# Fitting a minibinder to a strand edge of an acyl-CoA thioester hydrolase

The surface covered by this 94-residue minibinder consisted of a β-strand edge, a neighbouring helix and nearby loops on an acyl-CoA thioester hydrolase from Caldanaerobius. All structures were computed models, and the binding outcomes were predicted from them rather than measured.

Target sequence: MHTTKVRVRYAETDQMGVAYNVNYFIWFEVGRTEYMRDINIPYSLLEKKGIFMPVVENHCRYIKPALYDQLLTINTKITELRAASIKFQYEILDGEELLAEGYVKLAFTDKNMRPINMKKMYADLWEILDKYCEDDE

Starting binder: MERLSEEELKEILQQRLDKLNGGEPLTLELKLEENRAEAEVKAKGFSIESRMELEDGELISEVTNKFDPAKAPRIEAIFNVLSEALLAEAAAQQ

The binder's fourth strand paired with the target, with backbone hydrogen bonds joining binder Ser61, Val63, Asn65 and Phe67 to target Tyr62, Cys60, Asn58 and Val56, respectively. Its second helix lay against target Asn21 and Val22. Each round made substitutions in the template, the best design so far, which was initially the starting binder.

## 1. p.Ser61Asp/p.Asn80Tyr

Predicted binding was greatly reduced. Binder Asp61 kept its backbone bond to target Tyr62 and leaned against that residue, while Tyr80 reached target Tyr20. Elsewhere, binder Pro69 and Glu76 lost target Met113 and Val22, suggesting a disturbed fit.

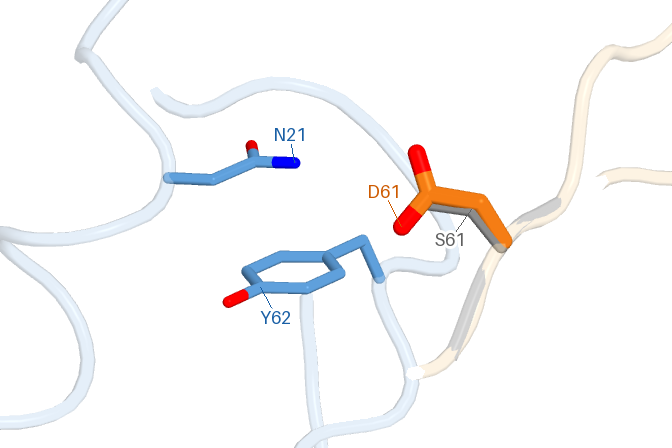
Binder p.Ser61Asp is shown near target Asn21 and Tyr62, with the old side chain gray, the new one orange and target residues blue. Only one of the repeated predictions is pictured each time, with dashes for its possible hydrogen bonds; the text goes by what most predictions agree on, which may be fewer bonds.

## 2. p.Asn65Gln/p.Phe79Tyr

This pair came out behind in the prediction. Binder Gln65 preserved the hydrogen bonding to target Asn58. Position 79 exchanged packing against target Asn21 and Val22 for a hydrogen bond to Asn21, whose bond to binder Ser83 disappeared, possibly a poor trade.

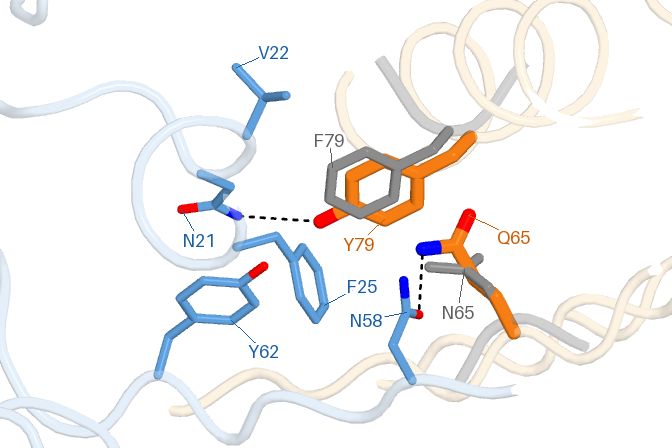
Binder p.Asn65Gln/p.Phe79Tyr is shown with target Asn21, Val22, Phe25 and Asn58.

## 3. p.Ile60Gln/p.Ser61Asn

The modelled interaction got weaker. Binder Ile60 had rested against target Arg61, which the polar glutamine only grazed. Asn61 added contact with target Tyr62, but binder Pro69 lost target Met113.

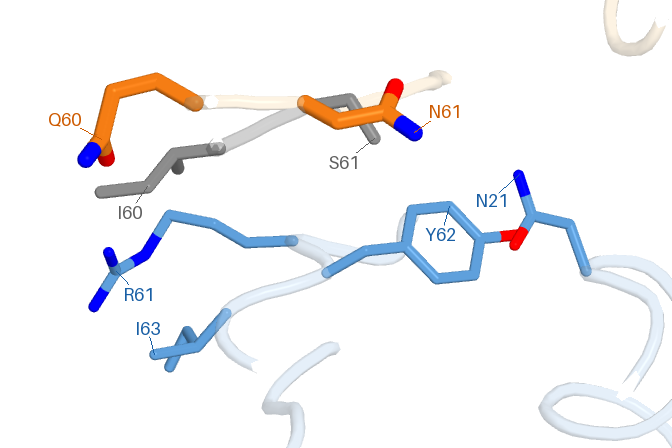
Binder p.Ile60Gln/p.Ser61Asn is shown with target Asn21, Arg61, Tyr62 and Ile63.

## 4. p.Asn65Lys/p.Lys66Arg

The result was a poorer predicted binder. Arg66 formed a salt bridge with target Glu57, and Lys65 reached target Phe25. However, the asparagine's side-chain hydrogen bond to target Asn58 vanished, as did binder Glu76's contact with target Val22, and these losses may have outweighed the additions.

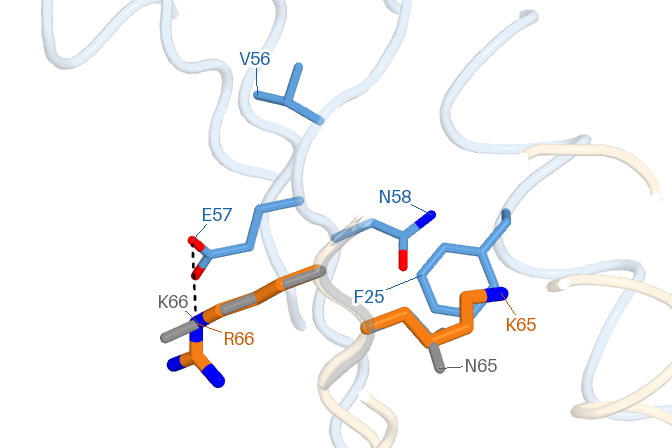
Binder p.Asn65Lys/p.Lys66Arg is shown with target Phe25, Glu57 and Asn58.

## 5. p.Phe67Leu/p.Phe79Trp

Predicted binding was essentially unchanged, so the template stayed. The smaller Leu67 kept its backbone bond but gave up packing against target Val55 and Val56, while the larger Trp79 extended to target Phe25. Binder Ser83 lost its bond to target Asn21. Opposing effects may have cancelled.

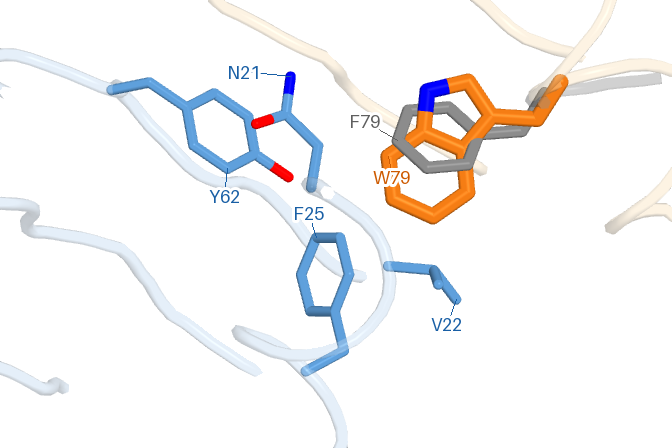
Binder p.Phe79Trp is shown with target Asn21, Val22, Phe25 and Tyr62.

## 6. p.Ile60Leu/p.Lys66Arg

These substitutions brought a predicted loss. Binder position 60 shifted its contact from target Arg61 to Ile63, and Arg66 again formed a salt bridge with target Glu57. The contacts did not readily explain the decline.

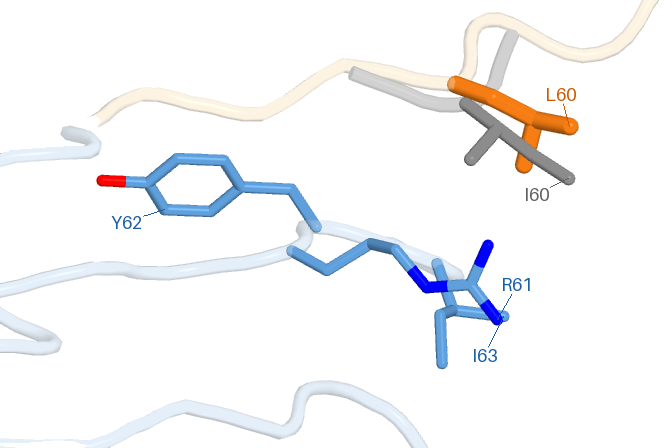
Binder p.Ile60Leu is shown with target Arg61, Tyr62 and Ile63.

## 7. p.Val63Ile/p.Pro69Tyr

The modelled interaction got much weaker. Binder Ile63 met target Tyr62 instead of Phe25, and Tyr69 lacked the proline's contact with target Val56. Extra bulk at either site may have spoiled the fit, despite a new salt bridge from binder Glu62 to target Arg61.

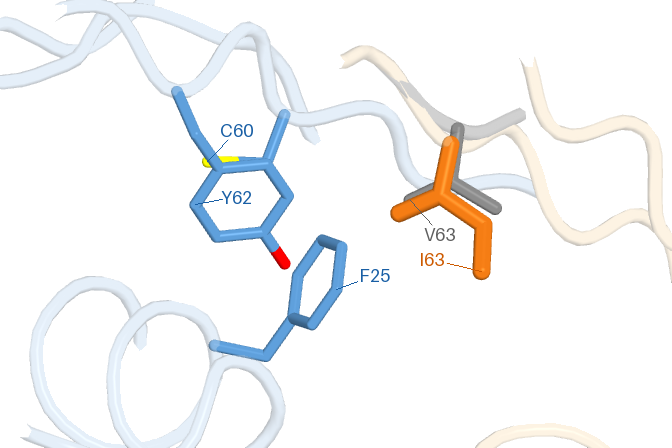
Binder p.Val63Ile is shown with target Phe25, Cys60 and Tyr62.

## 8. p.Ile60Val/p.Asn65Gln

This variant fell far behind in the prediction. The shorter Val60 only brushed target Arg61 and its neighbours. Gln65 kept the backbone pairing with target Asn58 but, unlike in round 2, made no side-chain hydrogen bond. Binder Ser83 also lost its bond to target Asn21.

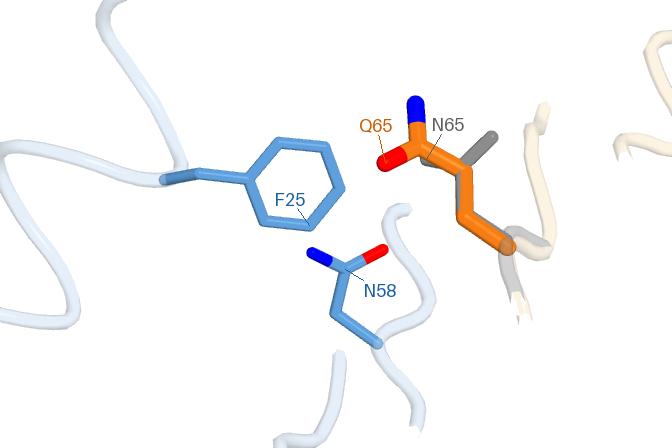
Binder p.Asn65Gln is shown with target Phe25 and Asn58.

## 9. p.Glu62Pro/p.Asn65Leu

A large predicted loss followed. The binder could not be placed reliably, so its contacts were unknown. Proline may have distorted the pairing strand, and leucine lacked the amide that had bonded to target Asn58.

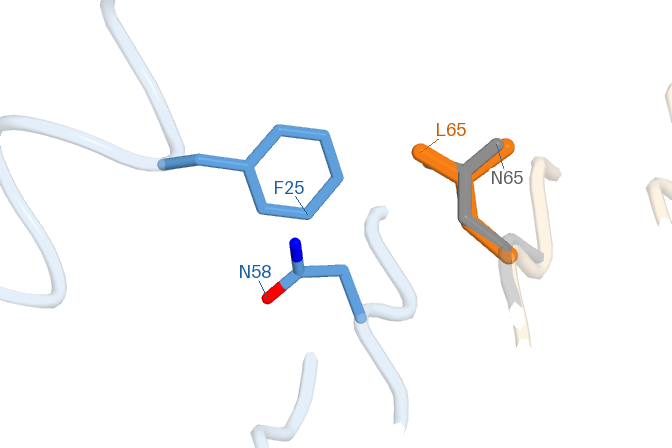
Binder p.Asn65Leu is shown with target Phe25 and Asn58.

## 10. p.Ser61Ile/p.Asn80Asp

Predicted binding was sharply reduced. Ile61 pressed against target Tyr62, while Asp80, like the asparagine, scarcely reached target Val22. Binder Glu62 gained a salt bridge to target Arg61, but binder Val63, Pro69 and Ser83 lost target Phe25, Met113 and Asn21, respectively, suggesting a widespread shift.

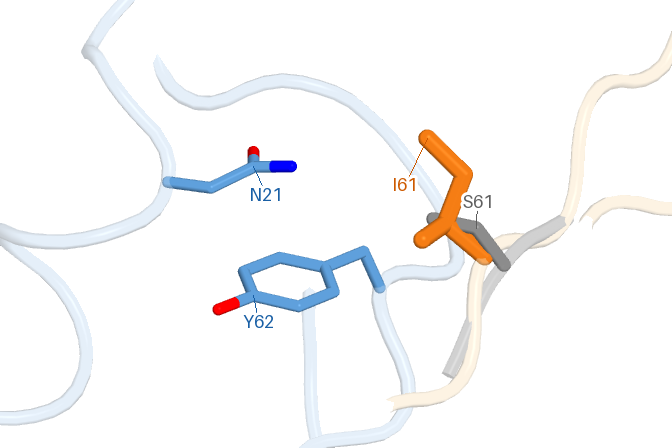
Binder p.Ser61Ile is shown with target Asn21 and Tyr62.

## 11. p.Ile60Pro/p.Val63Ile

This was a far poorer predicted binder, and its placement was too uncertain to read contacts from. Proline's constrained backbone, added bulk at binder position 63, or both could have upset strand pairing.

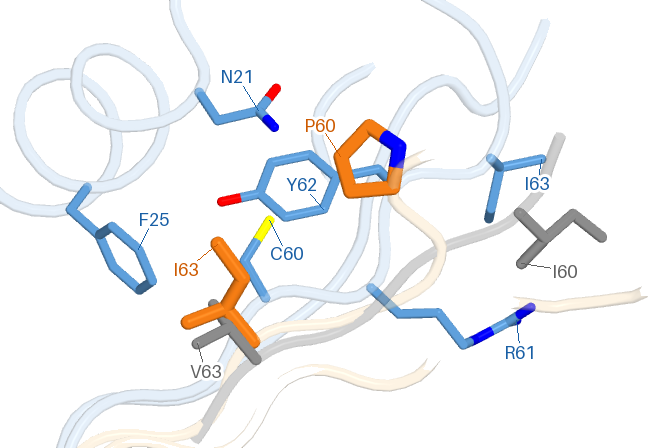
Binder p.Ile60Pro/p.Val63Ile is shown with target Phe25, Cys60, Arg61 and Tyr62.

## 12. p.Ile60Phe/p.Val63Ile

The modelled interaction weakened greatly. Binder Phe60 lay against target Ile63 rather than Arg61, and binder Ile63 again exchanged target Phe25 for Tyr62. Binder Pro69 and Ser83 lost target Met113 and Asn21. Every round containing p.Val63Ile had fared badly, hinting at crowding, though none isolated it.

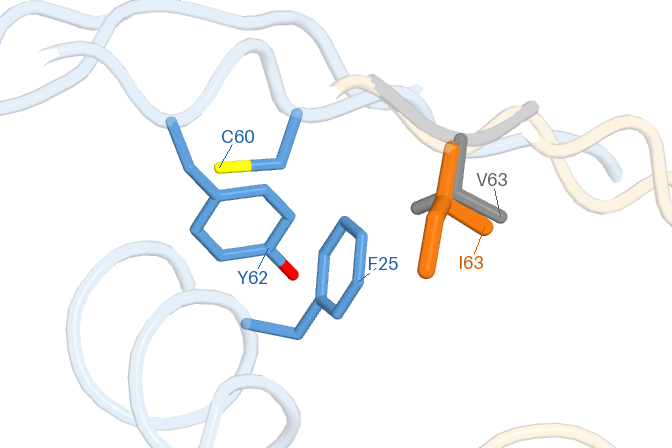
Binder p.Val63Ile is shown with target Phe25, Cys60 and Tyr62.

## 13. p.Val63Ala/p.Glu84Arg

Predicted binding improved, and this design became the template. Ala63 gave up target Phe25 but kept its backbone bonds to target His59 and Cys60. Whereas Glu84 had made no lasting contact, the long Arg84 lay against target Tyr20 and hydrogen-bonded to it.

Binder Glu62 gained a hydrogen bond to target His59 and Asn80 settled against target Val22, while binder Ile60 and Ser83 lost target Arg61 and Asn21. Either an easier strand fit or the new helix contact could have produced the gain.

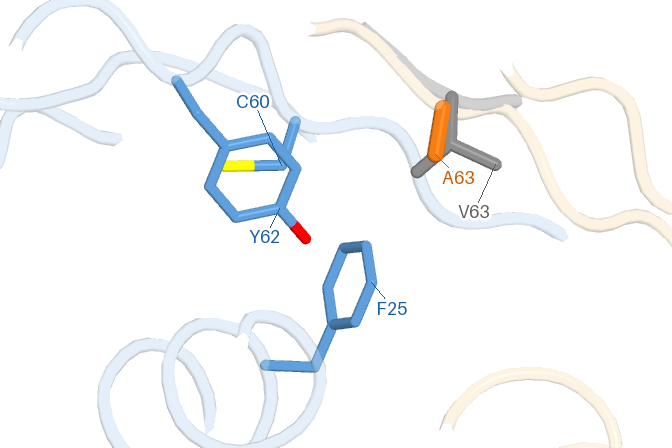
Binder p.Val63Ala is shown with target Phe25, Cys60 and Tyr62.

## 14. p.Leu87Val/p.Ala90Leu

The pair came out ahead in the prediction and was carried forward into the template. Neither position in the binder's second helix touched the target consistently, before or after, so contacts did not explain the gain. Altered packing within the binder was one possibility.

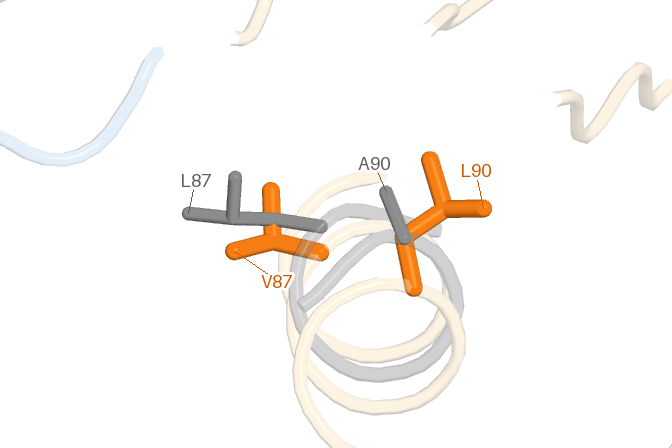
Binder p.Leu87Val/p.Ala90Leu is shown, with no target residue near enough to draw.

## 15. p.Ile60Arg/p.Ala63Lys

The predicted loss was large. Arg60 put a positive charge beside target Arg61, and Lys63 pushed a long, charged side chain against target Phe25 and Tyr62. Binder Ser61 lost its bond to target Asn21 and its packing against Tyr62, while Asn80 left target Val22. Repulsion and crowding were both plausible causes.

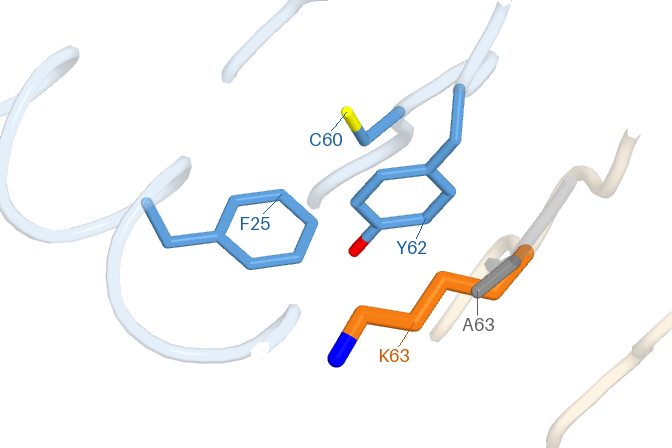
Binder p.Ala63Lys is shown with target Phe25, Cys60 and Tyr62.

## 16. p.Ile60Val/p.Ser61Pro

Predicted binding was reduced. Val60, like the template's isoleucine, only skimmed the target. Pro61 retained backbone bonding and packing with target Tyr62 but lacked the serine's hydrogen bond to target Asn21, which may have contributed.

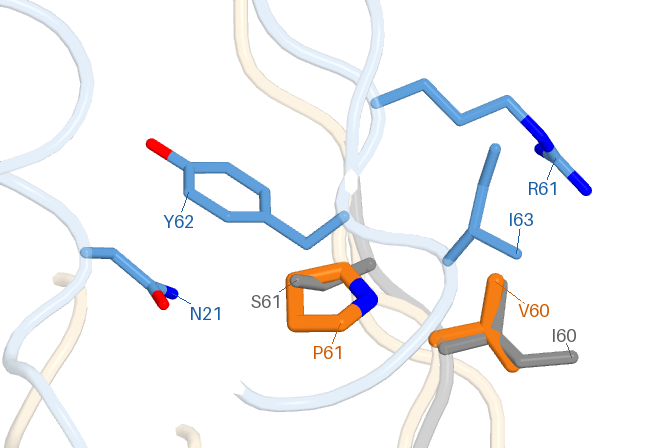
Binder p.Ile60Val/p.Ser61Pro is shown with target Asn21, Arg61, Tyr62 and Ile63.

## The final design and what the target favored

The best design carried p.Val63Ala/p.Glu84Arg/p.Leu87Val/p.Ala90Leu, from rounds 13 and 14. It was a better predicted binder than the start, with a confidently modelled interface.

Final binder: MERLSEEELKEILQQRLDKLNGGEPLTLELKLEENRAEAEVKAKGFSIESRMELEDGELISEATNKFDPAKAPRIEAIFNVLSRALVAELAAQQ

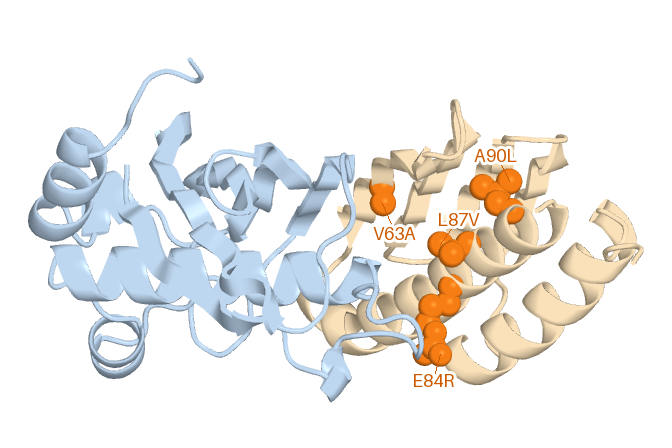
The final complex is shown with the target pale blue, the binder pale orange and the substituted side chains as orange spheres.

The predictions favored a binder strand paired with the target through positions 61, 63, 65 and 67. The preferred side chains were a small, polar Ser61 bonding to target Asn21, a compact Ala63 opposite target Cys60, and the short amide of Asn65 bonding to target Asn58. Binder Phe67 and Pro69 supplied nonpolar cover for target Pro54, Val55, Val56 and Met113.

Along the binder's helix, the predictions favored an aromatic Phe79 against target Asn21, Val22 and Phe25, Asn80 beside target Val22, and a long hydrogen-bonding Arg84 at target Tyr20, with Val87 and Leu90 away from the interface.

They disfavored proline in the binder's pairing strand, larger residues at 61 or 63, replacement of Asn65, and positive charge beside target Arg61. Because substitutions always came in pairs, each single-position preference remained an inference.